# Shaping a minibinder for a Dendrobium nobile protein

The target was a reverse transcriptase zinc-binding domain-containing protein from Dendrobium nobile, or possibly one domain of it: MGFWLLLSFALSGFIRRSTMTKVTWHKYIWHKKSALRYSVYAWLAFRGGLKTADVLVVRGIIVPNTYYFCHNEKETISHMFFECHYTFDIAKTLLPWMQNLFMRPNIHQLYDLIWENGSIATNRNYYLLTATSMVYFIWRARNDRLFGGIIDCKATTIAKIRRAISIKTHGWKI

The starting minibinder had 69 residues: MLEEYIPYLTKDEQQLLKEIFYNLGDPEPIEPFLDSVREFIEMTDSEKEIKMGYGVLALYEQWKKEQNQ

Folding the sequences together gives this model.
Amino acid sequence: MGFWLLLSFALSGFIRRSTMTKVTWHKYIWHKKSALRYSVYAWLAFRGGLKTADVLVVRGIIVPNTYYFCHNEKETISHMFFECHYTFDIAKTLLPWMQNLFMRPNIHQLYDLIWENGSIATNRNYYLLTATSMVYFIWRARNDRLFGGIIDCKATTIAKIRRAISIKTHGWKI
Amino acid sequence: MLEEYIPYLTKDEQQLLKEIFYNLGDPEPIEPFLDSVREFIEMTDSEKEIKMGYGVLALYEQWKKEQNQ
Repeated sequence: MGFWLLLSFALSGFIRRSTMTKVTWHKYIWHKKSALRYSVYAWLAFRGGLKTADVLVVRGIIVPNTYYFCHNEKETISHMFFECHYTFDIAKTLLPWMQNLFMRPNIHQLYDLIWENGSIATNRNYYLLTATSMVYFIWRARNDRLFGGIIDCKATTIAKIRRAISIKTHGWKI
Repeated sequence: MLEEYIPYLTKDEQQLLKEIFYNLGDPEPIEPFLDSVREFIEMTDSEKEIKMGYGVLALYEQWKKEQNQ
């Protein structure tokens, strides 16, 4: 608890003092029902701050420029969340209304769609939580493959996300 | 000797903070984040949270030295 309180305080102070604090997507991440751990990773994803292969190459770190979820694309944040066929399938399973989309969204587009479709605060917060949970667990799955040699199938990753959402939302309805 | 406070952060917490440090240094200065940590240290009554705050400041200095090597 204490670490996440500290981090929340420090990030809130940074945002308050920064000229970049006026971004519209902060409301998607820092909402009343957000899970702080997942929201921090989504925040990094929005800022382009997750250590994808393209970012590591810019930093001068020698890594394979290989995207471990599909074979045809560079590992970028926009592709991983959620222009990639593999991660889009995860998203469609957890947010079934996405099956009606003609184009696979990036992270900004996904959150914009959730915001527009969430007419009831409880439903919107649930979908926002689902999105941040997907970002966190997909990033974990990518790291498990890259560094740990652990390859969960798509169904296992979906099950982990559903369990996390179930745990986080249980107290909402009491 | 603030380095003694780094272990009050878990290894996972330390790694996450290093990602935050890297992402805040360009295009924005990191000082507003560090200033907020210092404010947190002054405002909290929790000795554990104070030690964590010092750990964050020490971790930043350690991380910064590592970037210059």

The site was mostly helical. The target offered a hydrophobic stretch from Phe3 to Phe14 and a second patch from Val40 to Leu44, with Arg17 and Arg47 adding positive charge. The binder met it mainly through helices 2, 3 and 4. All structures and binding effects here are a model's plausible estimates, and none was measured.

Mutant 1. Isoleucine in place of both Leu24 and Pro27, with valine in place of Phe40, spared predicted affinity. The binder shifted: position 24 lost the target's Phe14, Ile27 reached the target's Arg47 and Gly49, and position 40 traded the target's Leu5 and Phe9 for Phe3 and Leu7. Gains may have offset losses, and the starting design remained the current lead.

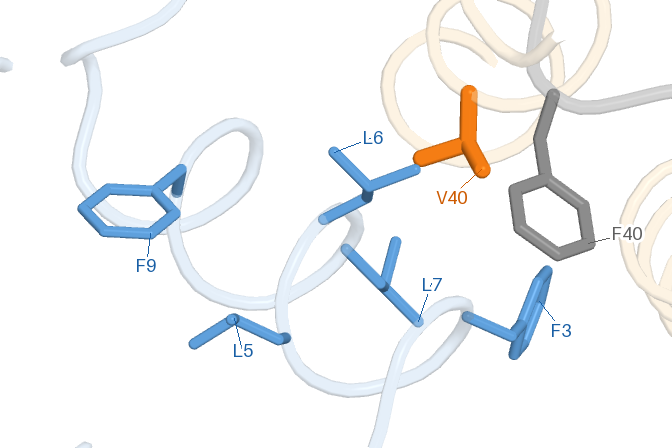
Valine in place of Phe40 near target Phe3, Leu6 and Phe9, with the old side chain gray, the new one orange and target residues blue. In every panel, a dashed line is a polar contact in that particular model; the discussion ignores those that don't recur across predictions.

Mutant 2. Per the model, aspartate in place of Asn23 and glutamate in place of Phe33 probably lowered affinity sharply. No reliable complex emerged. Phe33 had rested against the target's Leu7, Ala10, Leu11 and Phe14, where burying a charge would likely be costly, although Asp23 may have contributed.

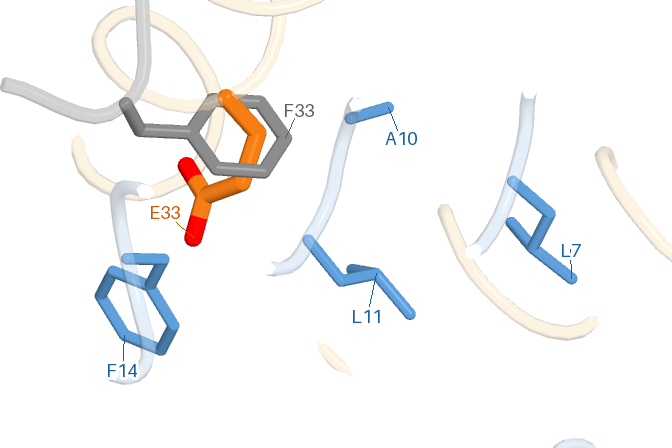
Glutamate in place of Phe33, with target Leu7, Ala10, Leu11 and Phe14.

Mutant 3. Relative to the current lead, lysine in place of Leu9 and tyrosine in place of Ile20 seemed to strongly disfavor modelled complex formation. The binder's placement became uncertain. Leu9, in a loop, had touched the target's Phe3, and Ile20 the target's Leu7. Charge or extra bulk may have disrupted these nonpolar contacts.

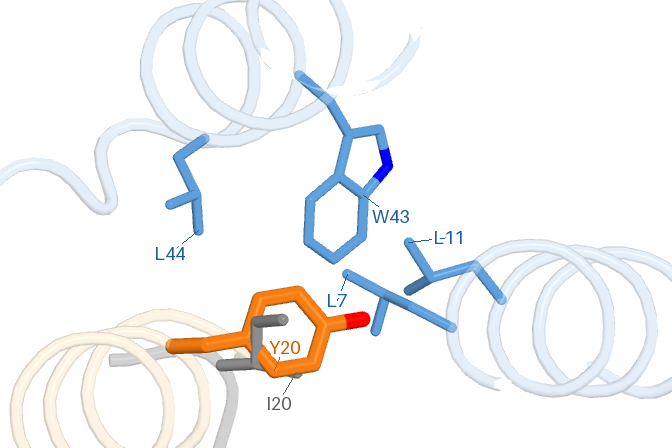
Tyrosine in place of Ile20, overlaid on the earlier pose, with target Leu7, Leu11, Trp43 and Leu44.

Mutant 4. For isoleucine in place of Leu17 and tryptophan in place of Leu24, the prediction was essentially unchanged affinity. Position 17 still met the target's Phe3, and position 24 the target's Phe14 and Trp43, suggesting that these aromatic surfaces accepted different hydrophobic shapes.

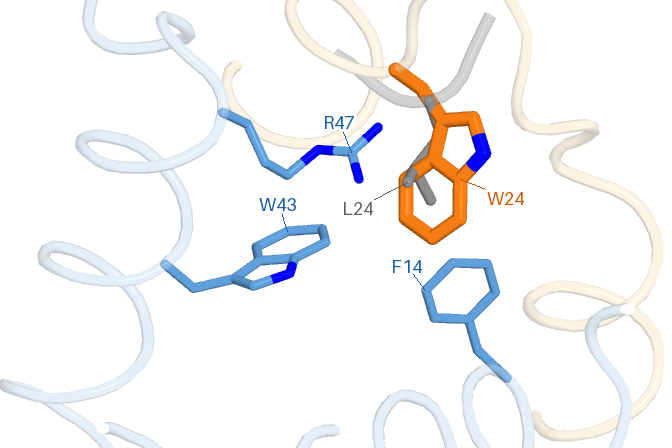
Tryptophan in place of Leu24, with target Phe14, Trp43 and Arg47.

Mutant 5. Tryptophan in place of Leu16, lysine in place of Glu28 and tyrosine in place of Phe33 severely compromised predicted affinity. No dependable structure remained to inspect. Possible causes included crowding where Leu16 had met the target's Trp4, Val40 and Tyr41, losing the salt bridge to the target's Arg47, and burying a hydroxyl at position 33.

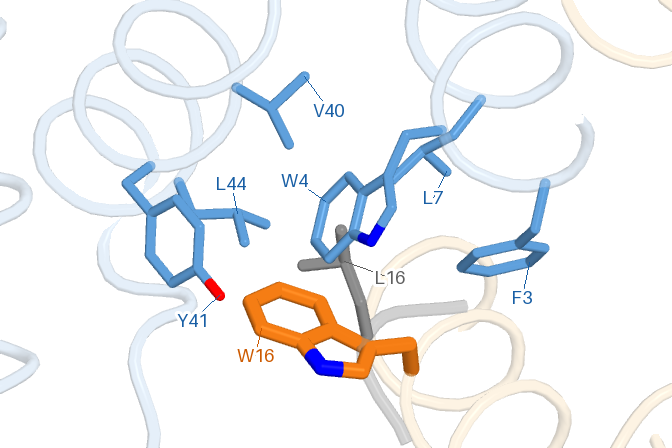
Tryptophan in place of Leu16, with target Trp4, Val40 and Tyr41.

Mutant 6. Per the model, alanine in place of Asn23 and lysine in place of Glu28 probably did not alter affinity. Position 23 exchanged its hydrogen bond to the target's Gly49 for a backbone bond to the target's Arg47. Position 28 lost its steady contacts, salt bridge included, which pointed toward the other replacements as mutant 5's problem.

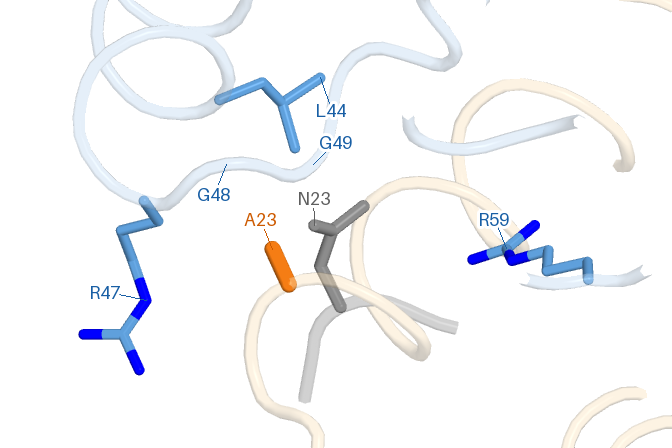
Alanine in place of Asn23, with target Leu44, Arg47 and Gly49.

Mutant 7. Against the current lead, serine in place of Leu16 and leucine in place of Asn23 appeared to make predicted binding much less favorable. The model could not settle on an arrangement. Small, polar serine probably covered the target's Trp4, Val40 and Tyr41 poorly, though the effect of Leu23 could not be separated.

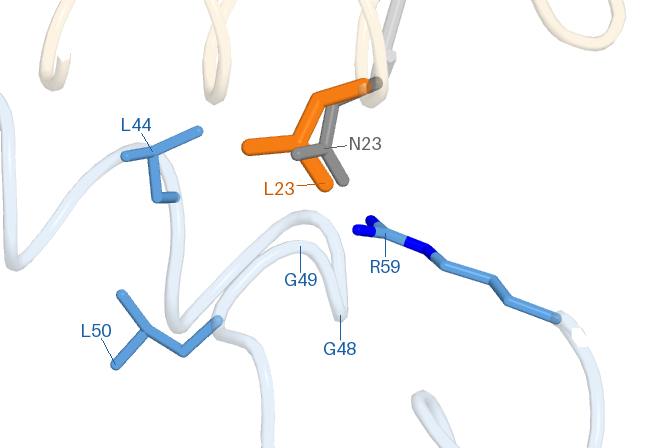
Leucine in place of Asn23, overlaid on the earlier pose, with target Leu44, Gly49 and Leu50.

Mutant 8. With alanine in place of Glu13 and methionine in place of Phe40, the computed outcome was no real change in affinity. Ala13 still touched the target's Phe3, and Met40 kept the target's Leu6 and Phe9. A flexible nonpolar chain apparently could stand in for the ring.

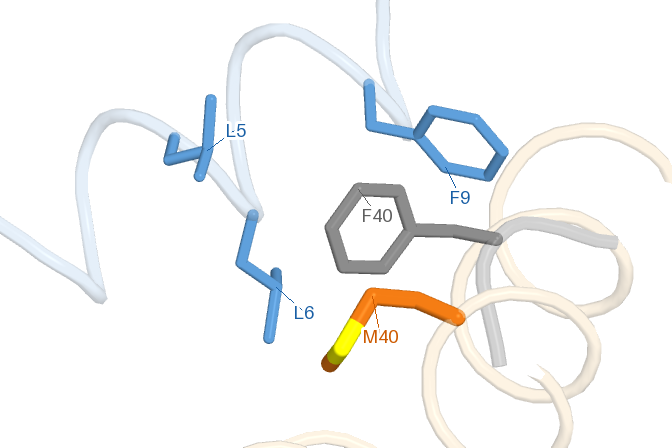
Methionine in place of Phe40, with target Leu5, Leu6 and Phe9.

Mutant 9. Alanine in place of both Gln15 and Gly53 left predicted affinity about level. Position 15 made no lasting contact either way. In helix 4, Ala53 settled against the target's Leu6 while the binder's Val56 lost it, perhaps an even exchange.

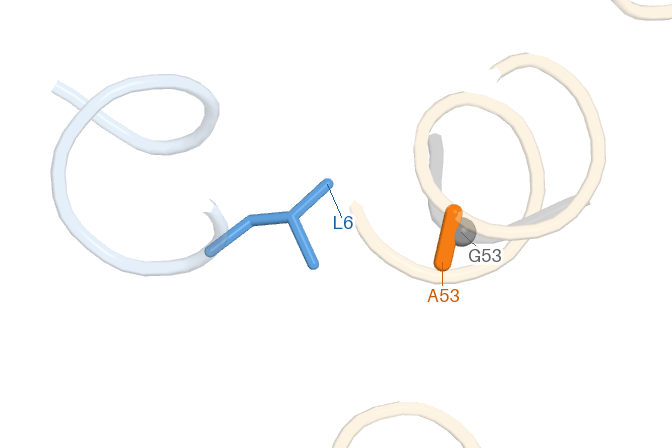
Alanine in place of Gly53, with target Leu6.

Mutant 10. Per the model, tyrosine in place of Phe33, threonine in place of Asp35 and leucine in place of Phe40 probably lowered affinity. The bound geometry was unreliable. As in mutant 5, a hydroxyl may have been unwelcome among the target's Leu7, Leu11 and Phe14, but Tyr33 was never tested alone.

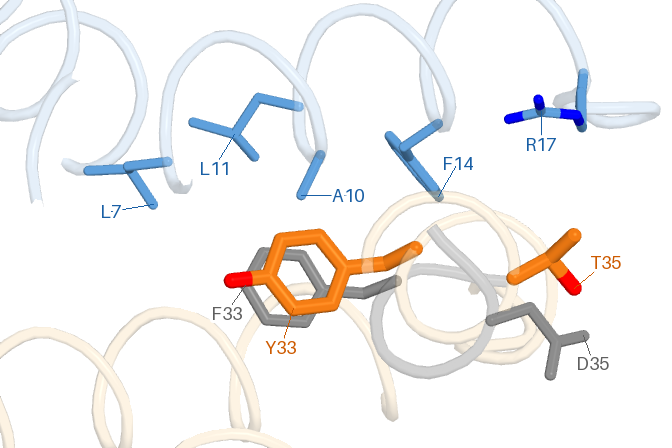
Tyrosine in place of Phe33 and threonine in place of Asp35, with target Leu7, Leu11, Phe14 and Arg17.

Mutant 11. Relative to the current lead, methionine in place of Glu19 and serine in place of Asn23 seemed to favor modelled complex formation. Glu19 had leaned on the target's Lys51, whereas Met19 reached the target's Leu44, Leu50 and Ala53, plausibly burying more nonpolar surface. Ser23 formed hydrogen bonds to the target's Arg47 through both backbone and side chain. Either could have helped, and both were carried forward.

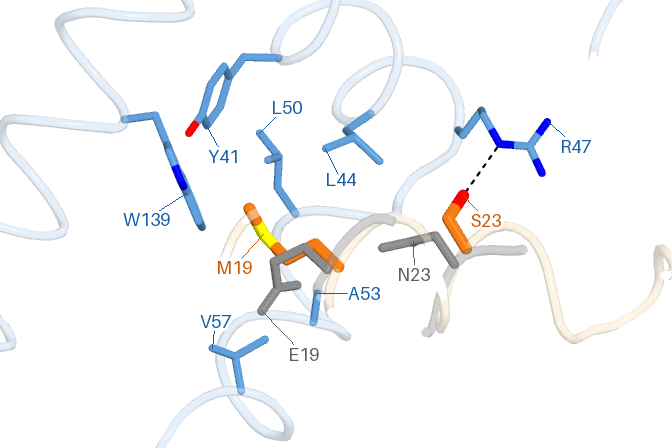
Methionine in place of Glu19 and serine in place of Asn23, with target Leu44, Arg47, Leu50 and Ala53.

Mutant 12. For valine in place of Gln15 and phenylalanine in place of Ser23, the prediction was a loss of affinity. Position 15 lost the contact it now had with the target's Val57. Phe23 lay along the target's Arg47 to Gly49 but lacked serine's side-chain hydrogen bond, and the binder's Ile20 lost the target's Leu44. The added ring apparently did not compensate.

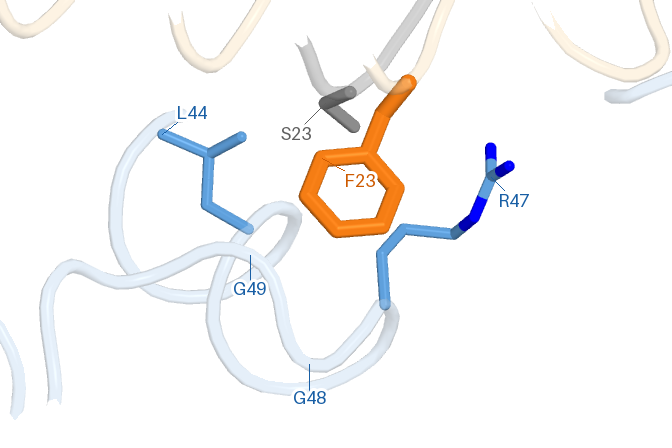
Phenylalanine in place of Ser23, with target Leu44, Arg47, Gly48 and Gly49.

Mutant 13. Isoleucine in place of Leu16 and alanine in place of Val56 compromised predicted affinity. Ile16 no longer reached the target's Val40, and Ala56 only grazed the target's Leu6. Altered branching and a shorter side chain may each have loosened the hydrophobic fit.

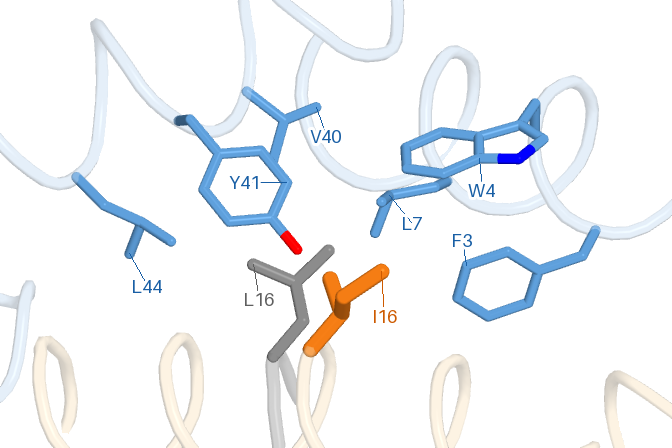
Isoleucine in place of Leu16, with target Phe3, Trp4, Val40 and Tyr41.

Mutant 14. Per the model, aspartate in place of Leu9, lysine in place of Leu16 and glutamate in place of Lys18 probably reduced affinity greatly. No trustworthy pose resulted. Both leucines had covered the target's Phe3, so charging them seemed a likelier cause than altering Lys18, which had scarcely touched the target.

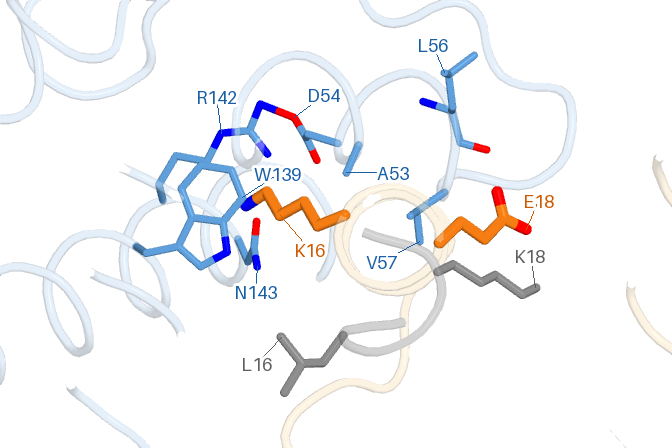
Lysine in place of Leu16 and glutamate in place of Lys18, overlaid on the earlier pose, with target Ala53, Asp54, Val57 and Trp139.

Mutant 15. Compared with the current lead, lysine in place of Pro29, leucine in place of Pro32 and tryptophan in place of Val56 seemed to promote predicted binding. Trp56 spanned the target's Phe3, Leu6 and Leu7, where valine had met only Leu6. Lys29 and Leu32 lay against the target's Phe14, and removing prolines may have steadied helix 3. All three were kept, sharing the credit, although the binder's Glu28 lost its salt bridge.

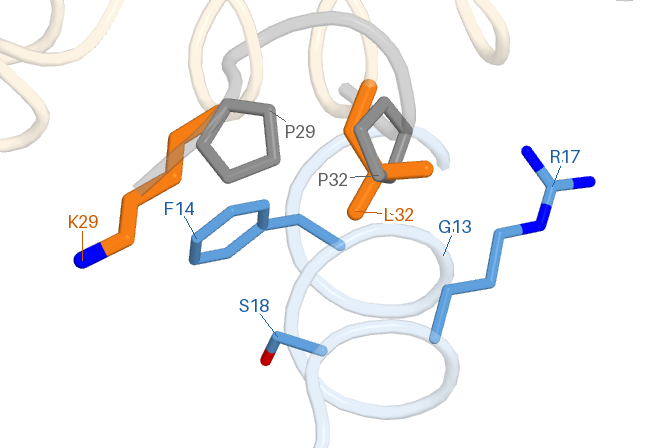
Leucine in place of Pro32 and lysine in place of Pro29, with target Phe14 and Arg17.

Mutant 16. With arginine in place of Met43 and leucine in place of Glu66, the computed outcome was a gain of affinity. The contacts did not explain it: Arg43 largely withdrew from the target's Phe9, and position 66 had no steady partner on the target before or after. Both replacements joined the current lead.

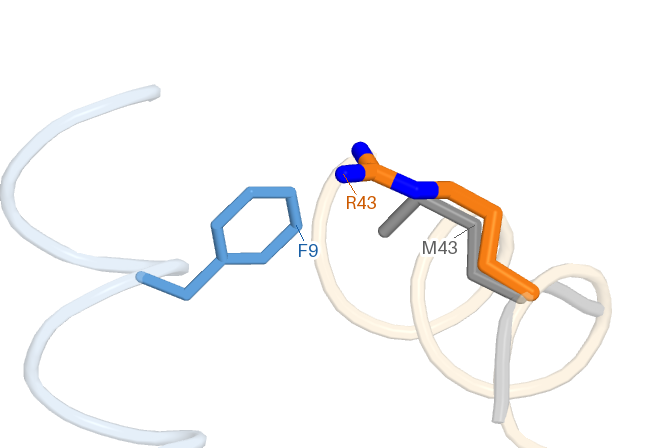
Arginine in place of Met43, with target Phe9.

Mutant 17. Lysine in place of Met19 and leucine in place of Phe40 cut predicted affinity steeply. Position 19 kept the target's Leu44 but lost its Tyr41 and Leu50, while position 40 lost the target's Phe9. Charge probably suited the first patch poorly, and leucine may have lacked the reach for the second.

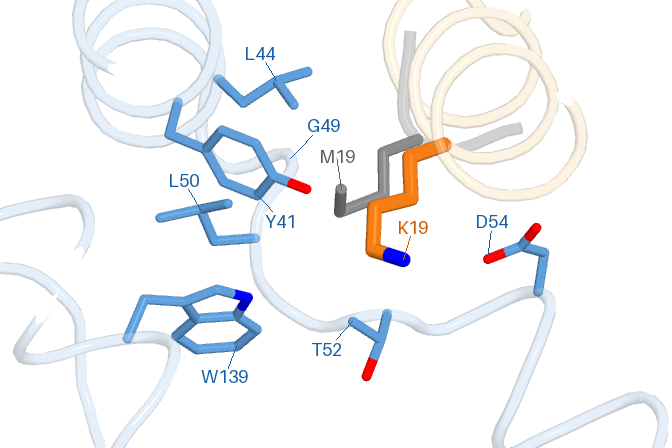
Lysine in place of Met19, with target Tyr41, Leu44 and Leu50.

Mutant 18. Per the model, asparagine in place of Ser23, tyrosine in place of Lys29 and lysine in place of Leu32 probably weakened binding greatly. In a rearranged complex, position 23 lost its hydrogen bonds to the target's Arg47, Tyr29 moved onto that arginine, and Lys32 left the target's Phe14 and Arg17. The shift made it hard to blame any single replacement.

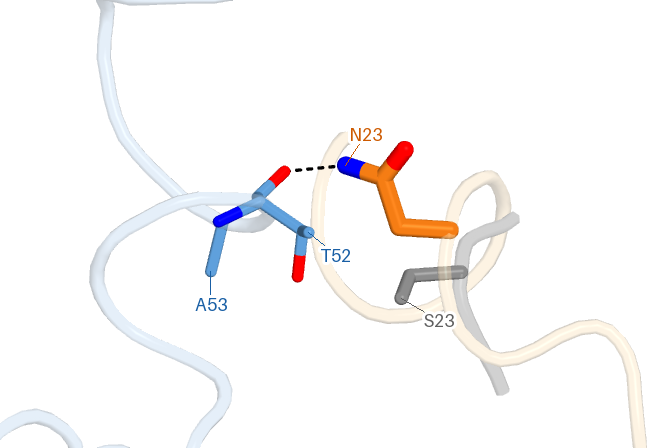
Asparagine in place of Ser23, with the old binder overlaid on the new pose beside target Thr52 and Ala53.

The best design was mutant 16, which combined Met19, Ser23, Lys29, Leu32, Arg43, Trp56 and Leu66. Its interface was modelled with confidence, and it was predicted to bind far better than the start.

Its sequence was: MLEEYIPYLTKDEQQLLKMIFYSLGDPEKIELFLDSVREFIERTDSEKEIKMGYGWLALYEQWKKLQNQ

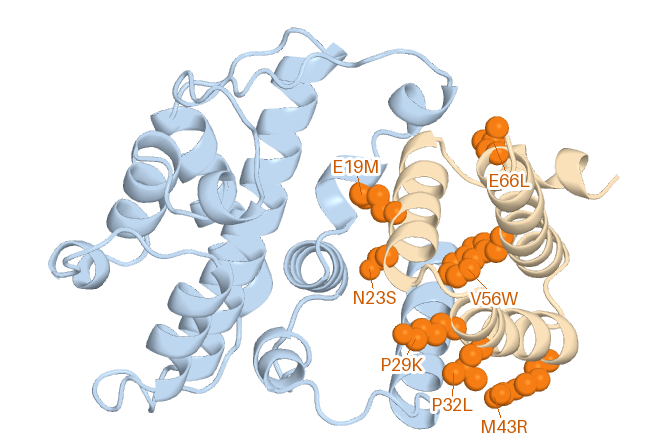
The final complex, with the target pale blue, the binder pale orange and side chains that differ from the start as orange spheres.

Overall, the predictions favored broad hydrophobic coverage of this target. The binder's Leu9, Leu16, Leu17, Met52 and large aromatic Trp56 gathered around the target's Phe3, while nonpolar Met19 and Ile20 covered the target's Leu44. On helix 3, Leu32, Phe33 and phenylalanine or methionine at position 40 followed the target's helix from Leu6 to Phe14. Among polar contacts, the favored design used small Ser23 to bond with the target's Arg47, and Ser36 and Glu39 to engage the target's Arg17; the salt bridge from the binder's Glu28 appeared dispensable.

The predictions argued against charge at binder positions 9, 16, 19, 32 and 33, any tested departure from Leu16, tyrosine at 20 or 33, bulky nonpolar residues at 23, leucine at 40 and a smaller side chain at 56. Because every mutant combined replacements, each of these preferences remained an inference.